# Side-chain swaps in a minibinder against a sugar-phosphate nucleotidyltransferase

Target, a sugar-phosphate nucleotidyltransferase from Entomoplasmatales (possibly a single domain): MINIKLLQNINLNDEWYTQKYAVKPILEFLKPNSKILCPFDTKDSEYVKVLTEAGHYILYTHIDQNKDFFTWTNEETKHFDYIISNPPFSKRKQVIEHLFTLGKPFVMLMPLVSITLKPIREKIAQCELLVFDKIIKFISNNGMICKNPPSETAYICHNVLPYQIMYRKLEE

Starting minibinder, 77 residues: MTPTDREFAALRRQYAGDPEMLDIIRRERNVDLFVRRVRKLAREAGADETDGLVAIAKKGQNPYLALLRLAAEMAAE

In silico complex, binder last:
Amino acid sequence: MINIKLLQNINLNDEWYTQKYAVKPILEFLKPNSKILCPFDTKDSEYVKVLTEAGHYILYTHIDQNKDFFTWTNEETKHFDYIISNPPFSKRKQVIEHLFTLGKPFVMLMPLVSITLKPIREKIAQCELLVFDKIIKFISNNGMICKNPPSETAYICHNVLPYQIMYRKLEE
Amino acid sequence: MTPTDREFAALRRQYAGDPEMLDIIRRERNVDLFVRRVRKLAREAGADETDGLVAIAKKGQNPYLALLRLAAEMAAE
Repeated sequence: MINIKLLQNINLNDEWYTQKYAVKPILEFLKPNSKILCPFDTKDSEYVKVLTEAGHYILYTHIDQNKDFFTWTNEETKHFDYIISNPPFSKRKQVIEHLFTLGKPFVMLMPLVSITLKPIREKIAQCELLVFDKIIKFISNNGMICKNPPSETAYICHNVLPYQIMYRKLEE
Repeated sequence: MTPTDREFAALRRQYAGDPEMLDIIRRERNVDLFVRRVRKLAREAGADETDGLVAIAKKGQNPYLALLRLAAEMAAE
């Protein structure tokens, strides 16, 4: 049975870690050797690892490093080419609002239902969606694969994809 | 009715009288319908990726335009 409240109310202390196979599909859309901010990631994040291996320059920050994404300013972010992450699902509205305030191209893995929320819905013409052939399986805080994620996820992008809706097959 | 359709119907019955929850259920169902349609159109068109769908649309086959319409509907209230 689907638990709608779980789909909307992910615990603030509960993080879902993206597997490598779900990061790799974004590589083809990035300019080579880009400066990338990963504001919800540590050195162990697959975003940091995959993007670094592809030749990008990554600054990763996480709340445990006392740098809160919501305190980054336009001046502090102006030199990045992209902001890329899997943000906490419980904060997806505030993350998107701040991202549009910053104005940088971004790639955010989020529940696809997020496009029905006002900050994204109102700017949908400025967004692009990368949708997959199957459900992305995340790794929980326990290191276990979550086979039933709370919602269908997609990459919600801004000024990154060549088409407003992109479709790709995942290579697990 | 598919298993997903049965689950949404059960949720609508469970939360009958709760307009906020019914709105959430409606939005989640719209996402599920959209995702199923994206995957179905790609399969029917024989296009494994969007670039193939766009090429087909340029030749007078319009599965990509169908996807754009569904995304607009999903984003609407």

The site spans the target's greasy N-terminus (Ile2, Ile4, Leu7), a helical patch from Leu112 to Thr116, acidic loop residues Asp133 and Glu152, and a strand from Gln164 to Arg168. The starting binder lays its first helix against the N-terminus and its second across the middle, followed by an acidic loop beside the strand. A model predicts all the structures and binding effects here; nothing has been measured in an assay.

## 1. E7F

E7F is predicted to impair binding severely, so the starting design remains the running best. Binder Glu7 only grazes target Met1 and Ile2, yet the mutant cannot be placed reliably on the target. Such light contact does not explain the loss.

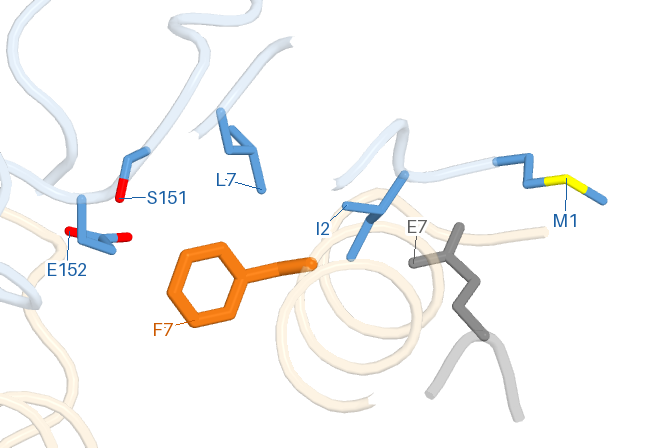
E7F laid onto the earlier pose, with the old side chain gray, the new one orange, and target residues including Met1 and Ile2 blue. Throughout, dashed lines are the polar contacts of just the one model drawn; a bond that most other predictions lack is treated as absent in the text.

## 2. R39W

The R39W mutant is far inferior by the score and is dropped. Binder Arg39, on the second helix, hydrogen-bonds to the backbone of target Phe132 and Asp133 and forms a salt bridge with Glu152. With tryptophan, no dependable complex emerges, probably because a neutral ring cannot replace arginine's charge and spread of hydrogen-bond donors.

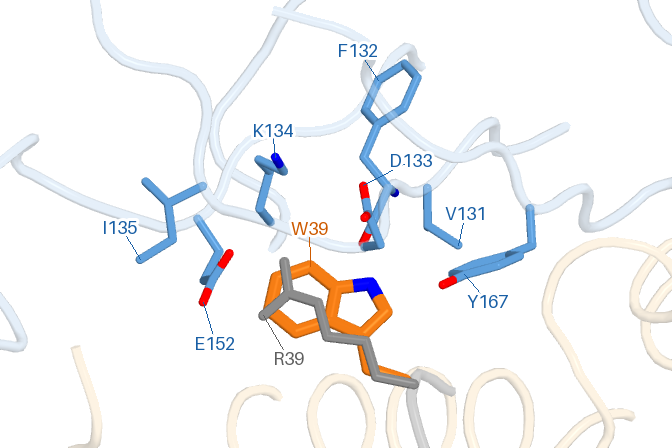
R39W with target Phe132, Asp133 and Glu152.

## 3. E49D

E49D is predicted to be very harmful and is not kept. In the binder's loop, Glu49 rests against target Arg168 and makes a salt bridge with it. Aspartate keeps the charge but may lack the reach, although the mutant's placement is too uncertain to confirm this.

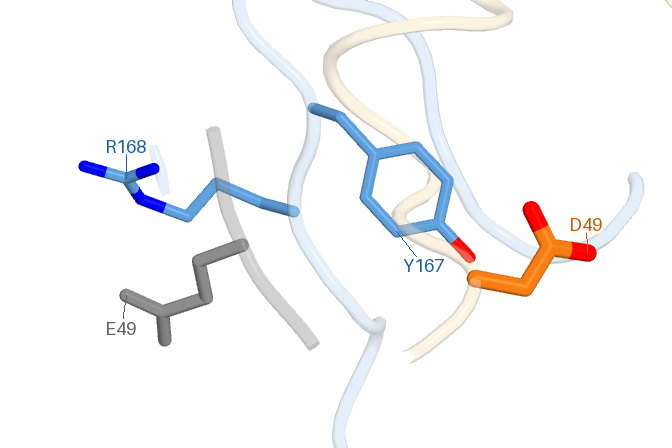
E49D laid onto the earlier pose, beside target Tyr167 and Arg168.

## 4. E28D

With E28D the modelled interaction gets much weaker, and the starting design stands. Binder Glu28 lies against target Leu7 and Val113, whereas the mutant has no trustworthy docked position. Aspartate offers less carbon surface and is a poorer helix former, and either could matter in the second helix.

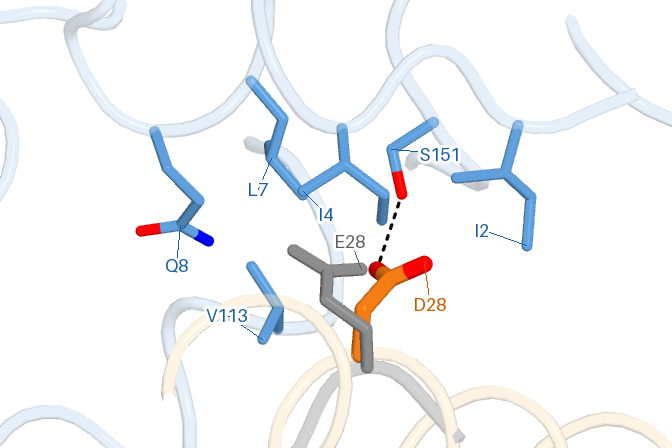
E28D near target Leu7, Val113 and Ser151.

## 5. V38I/N62D/L65E

V38I/N62D/L65E is far superior by the score and becomes the running best. Binder Val38 touches target Val131, while the larger Ile38 reaches Tyr167. In a binder loop, Asp62 meets target Ala125, where asparagine has no lasting partner. Position 65 makes no consistent contact as either leucine or glutamate.

Elsewhere, binder Ile24 gains target Leu7, and Ala57 gains backbone pairing with target Gln164 and contact with Ile165, while binder Thr50 loses its pairing with target Tyr167. A closer fit along the strand may contribute, but no single swap can take the credit.

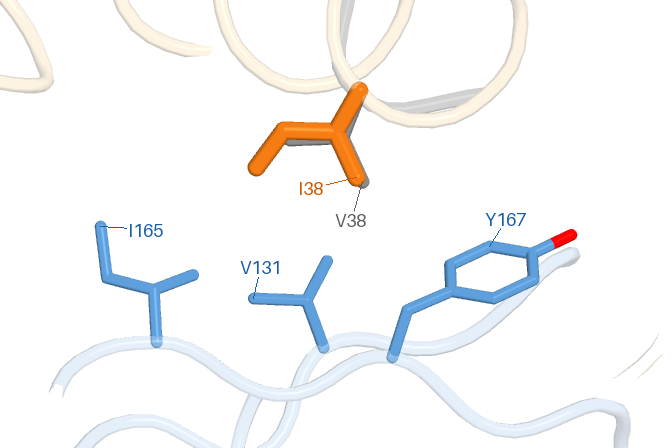
V38I with target Val131, Ile165 and Tyr167.

## 6. Y64F

Y64F is predicted to impair binding greatly and is discarded. In the running best, Tyr64 on the binder's third helix leans on target Thr116 and Arg121. Phe64 sits against target Gln164 instead, and binder Ile38 and Ala57 lose their packing on the target strand. Only a hydroxyl is removed, which suggests that it helps seat the ring among polar neighbours.

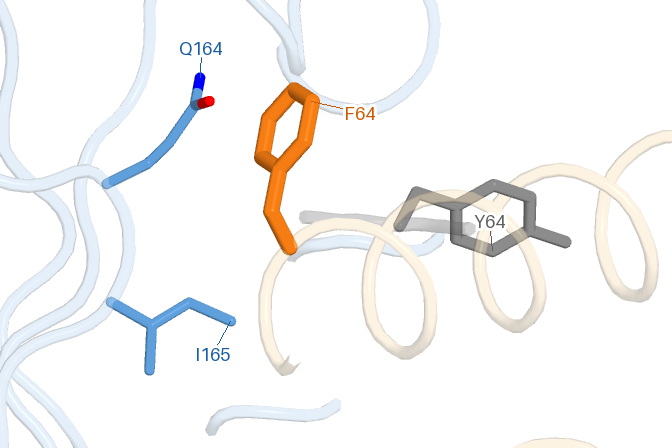
Y64F near target Gln164 and Ile165, with the old binder laid onto the new pose.

## 7. V31M

The V31M mutant is inferior by the score, so valine stays. Binder Val31 nestles among target Leu112, Val113 and Glu152. Methionine trades Glu152 for Ile115 and Thr116, while binder Lys59 and Gly60 lose hydrogen bonds to target Leu161 and Gln164. The longer side chain may nudge the binder enough to loosen that loop.

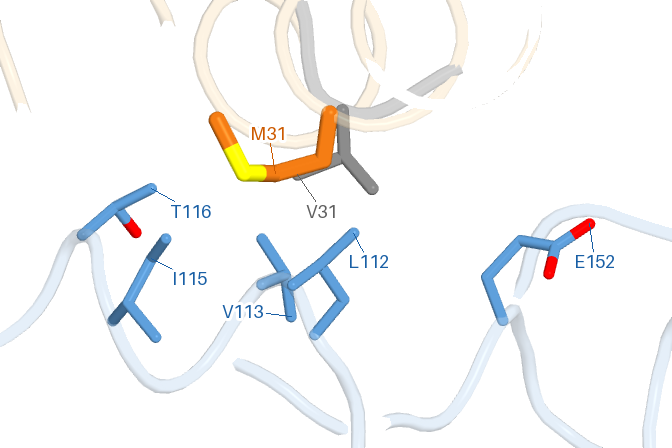
V31M among target Leu112, Val113, Ile115, Thr116 and Glu152.

## 8. Y64I

Y64I makes the modelled interaction much weaker and is not carried forward. Binder Ile64 touches target Ile115 in place of Thr116 and Arg121, and binder Leu67 loses its own contact with Ile115. A short, branched side chain probably cannot span the gap that tyrosine does.

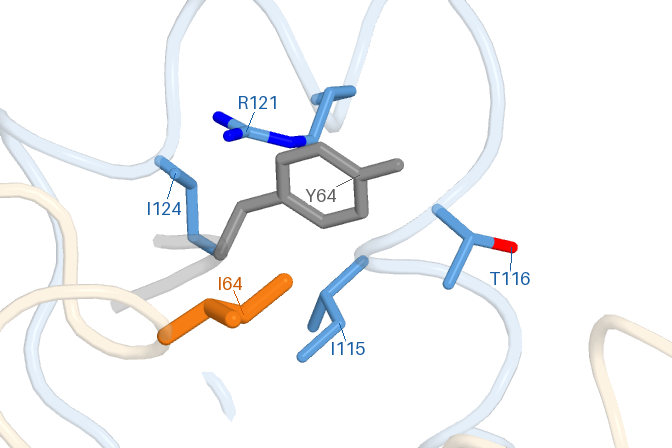
Y64I with target Ile115, Thr116, Arg121 and Ile124.

## 9. Y64W

Y64W is predicted to be very harmful, leaving the running best unchanged. Binder Trp64 gives up tyrosine's partners and merely brushes target Ile124. As with isoleucine, binder Ile24, Asp62 and Leu67 lose contacts. An aromatic ring alone seems insufficient here.

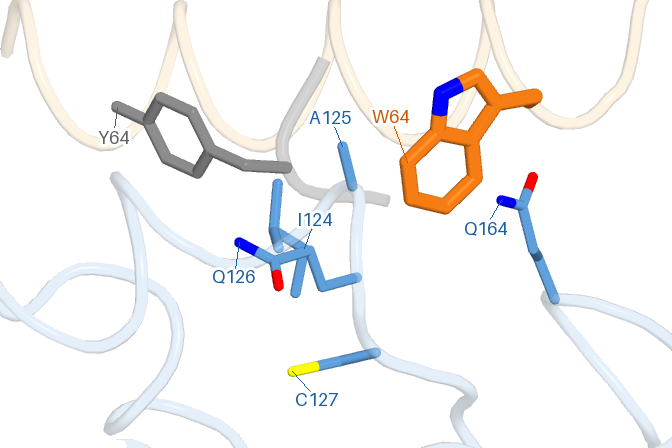
Y64W near target Ile124, Ala125 and Gln164, with the old binder laid onto the new pose.

## 10. T4R

T4R is predicted to improve binding and joins the running best. Thr4, on the binder's first helix, has no stable partner, whereas Arg4 reaches target Ile2. Binder Glu7 also gains contact with target Met1 and a hydrogen bond to the Ile2 backbone. Arginine's long aliphatic stem plausibly helps cover the N-terminus, offsetting binder Ile24's lost contact with target Leu7 and binder Lys59's lost salt bridge to target Glu128.

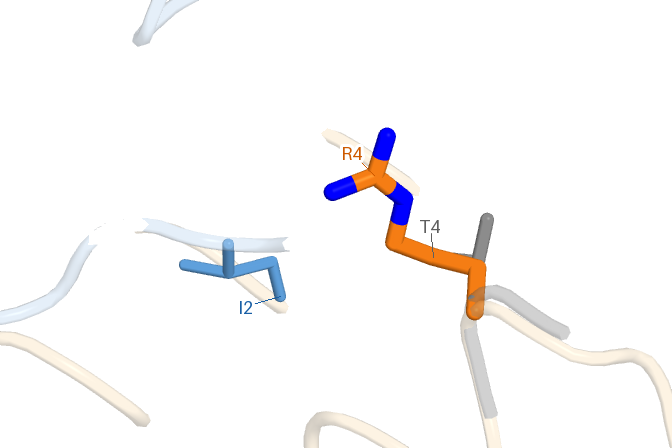
T4R beside target Ile2.

## 11. R4V/V54R/P63T

R4V/V54R/P63T is far inferior by the score and is set aside. Binder Val4 hardly reaches target Ile2. Binder Val54 pairs its backbone with target Tyr167, but Arg54 lies by Tyr163 in a shifted complex. Binder Pro63 fits against target Ile124, Leu129 and Gln164, none of which Thr63 holds. Disrupted strand pairing is a plausible cause, though the swaps cannot be separated.

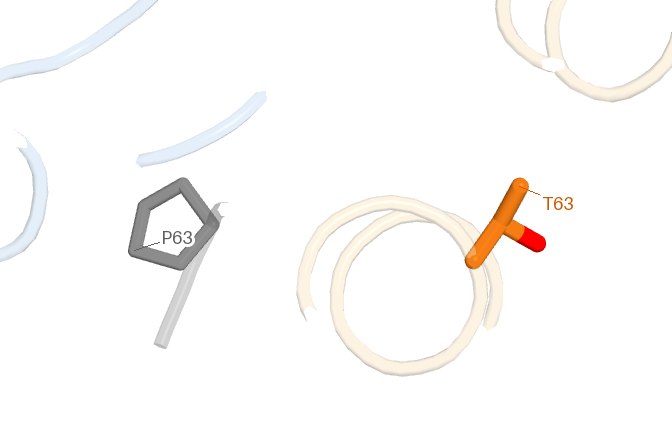
P63T with the old binder laid onto the new pose and no target residue close enough to draw.

## 12. R27V/V31M/A57F

With R27V/V31M/A57F the modelled interaction gets far weaker, and the running best holds. Before the swaps, binder Arg27 hydrogen-bonds to target Thr116, Val31 sits by target Leu112 and Val113, and Ala57 pairs with the target strand. Afterwards no credible binding arrangement is found. V31M is unfavorable alone in an earlier background, but its share of this loss is unknown.

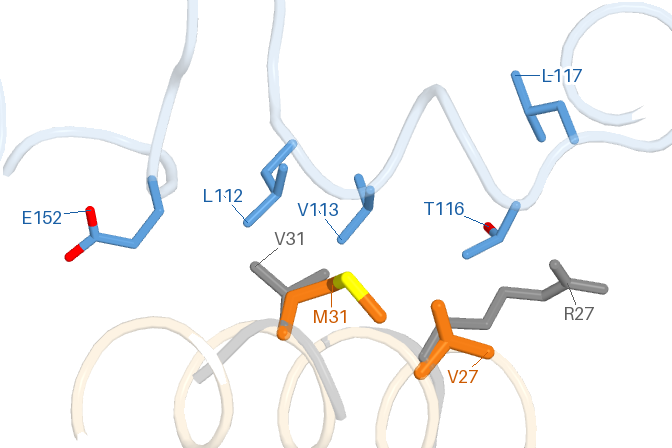
V31M and R27V with target Leu112, Val113, Thr116 and Leu117.

## 13. A57E

A57E is predicted to be helpful and is carried forward. Like alanine, binder Glu57 pairs its backbone with target Gln164 and Ile165 and rests on Ile165, so local contacts do not explain the gain. The additions lie elsewhere: binder Ile24, Ala47 and Leu53 meet target Leu7, Tyr167 and Phe29, respectively.

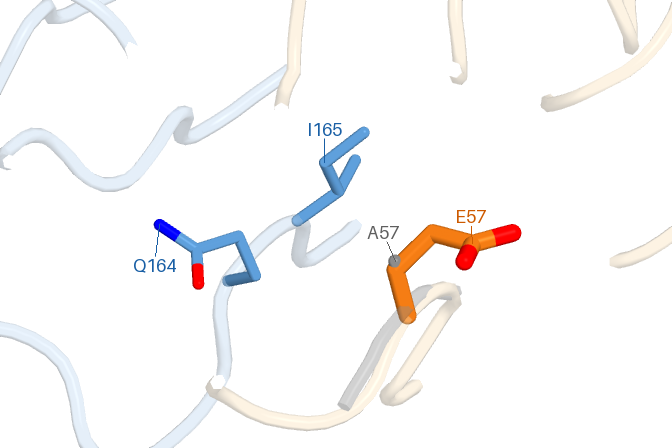
A57E alongside target Gln164 and Ile165.

## 14. R39K/I56F/K59L

R39K/I56F/K59L is predicted to impair binding sharply and is dropped. The binder moves, and Lys39 touches target Tyr167 instead of making arginine's polar network. Binder Phe56 lies toward target Ile124 and Leu129, without Ile56's backbone pairing to Ile165. Binder Leu59 loses lysine's contacts, including the hydrogen bond to target Leu161. Any of these changes could contribute.

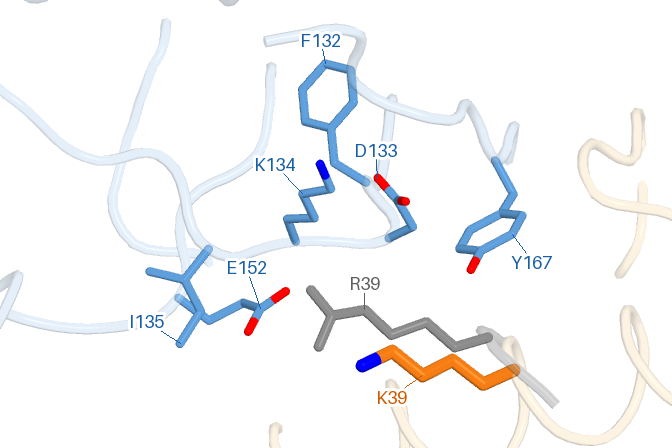
R39K with target Phe132, Asp133, Glu152 and Tyr167.

## 15. I24V

I24V is predicted to be harmless but brings no gain, so isoleucine stays. Binder Ile24 contacts target Leu7, while the smaller valine only skims Ile4. That Leu7 contact comes and goes in other mutants and appears dispensable.

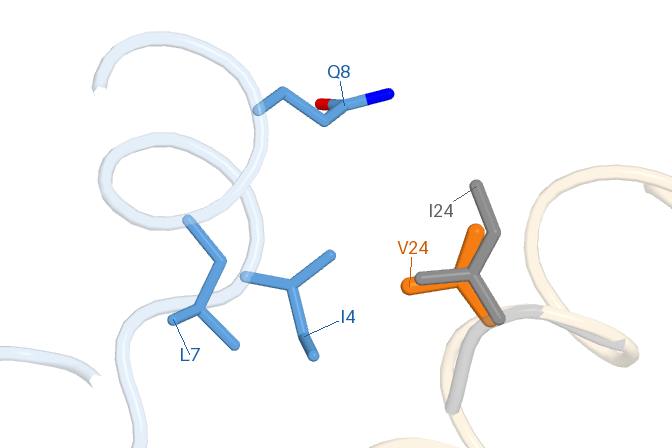
I24V near target Ile4, Leu7 and Gln8.

## 16. P63Y

The P63Y mutant is far inferior by the score and is not kept. Pro63 begins the binder's third helix, tucked against target Ile124, Leu129 and Gln164. Tyr63 finds no lasting partner, the binder shifts, and its Leu53 leaves target Phe29 and Met166. Proline's compact, rigid ring may both fit the recess and set the turn in a way that tyrosine and threonine cannot.

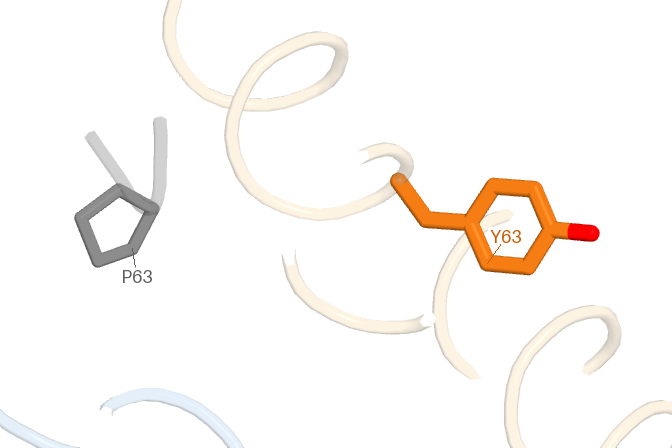
P63Y with the old binder laid onto the new pose and no target residue within drawing range.

## 17. Y64M

Y64M greatly weakens the modelled interaction, so tyrosine remains. Binder Met64 lies on target Gln164 rather than Thr116 and Arg121. In the shifted complex, binder Phe34 and Ile38 lose target Leu129 and Tyr167. Like the other replacements, methionine may lack the combination of ring shape and polar tip that suits this spot.

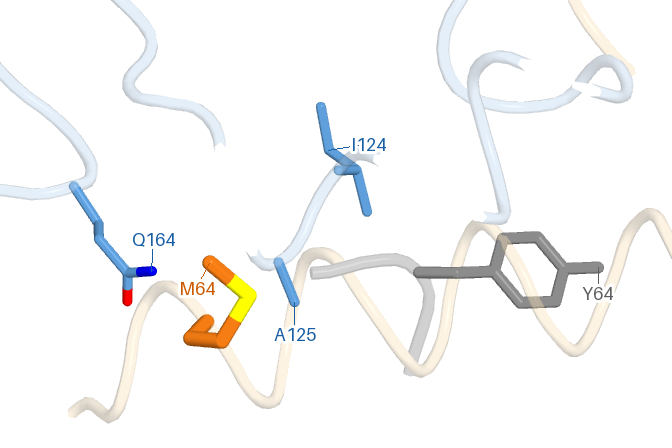
Y64M near target Ile124, Ala125 and Gln164, with the old binder laid onto the new pose.

## The final design and what the target favors

The overall best carries T4R/V38I/A57E/N62D/L65E. It is far superior to the start by the score, and its interface is confidently predicted.

Final sequence: MTPRDREFAALRRQYAGDPEMLDIIRRERNVDLFVRRIRKLAREAGADETDGLVAIEKKGQDPYEALLRLAAEMAAE

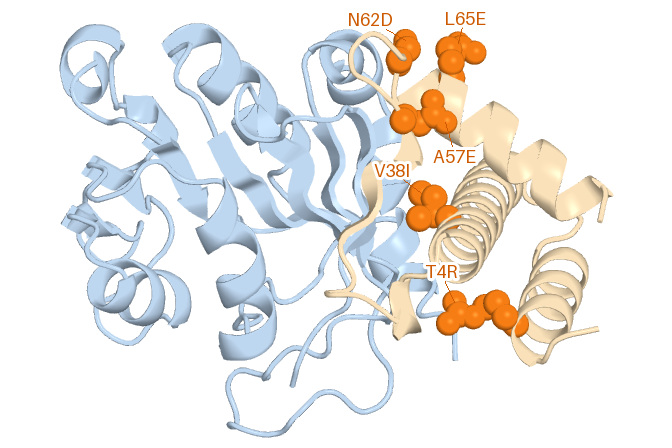
The final complex, with the target pale blue, the binder pale orange, and side chains that differ from the start as orange spheres.

The predictions favor a binder strand, from Val54 to Glu57, whose backbone pairs with target Gln164 to Tyr167, with glutamate preferred over alanine at position 57. Beside it, hydrophobic binder residues Val31, Phe34 and Ile38 cover target Leu112, Val113, Val131 and Tyr167. Ile38, Asp62 and Glu65 are supported only as a set.

They also favor binder Arg39 for the target's acidic loops, the long Arg4 over target Ile2, compact Pro63 against target Ile124, and Tyr64 against target Thr116 and Arg121. Binder position 24 tolerates valine.

The predictions argue against shortening binder Glu28 or Glu49 to aspartate, lengthening Val31 to methionine, placing bulky aromatics at positions 7, 39 or 63, and replacing Tyr64, even with phenylalanine.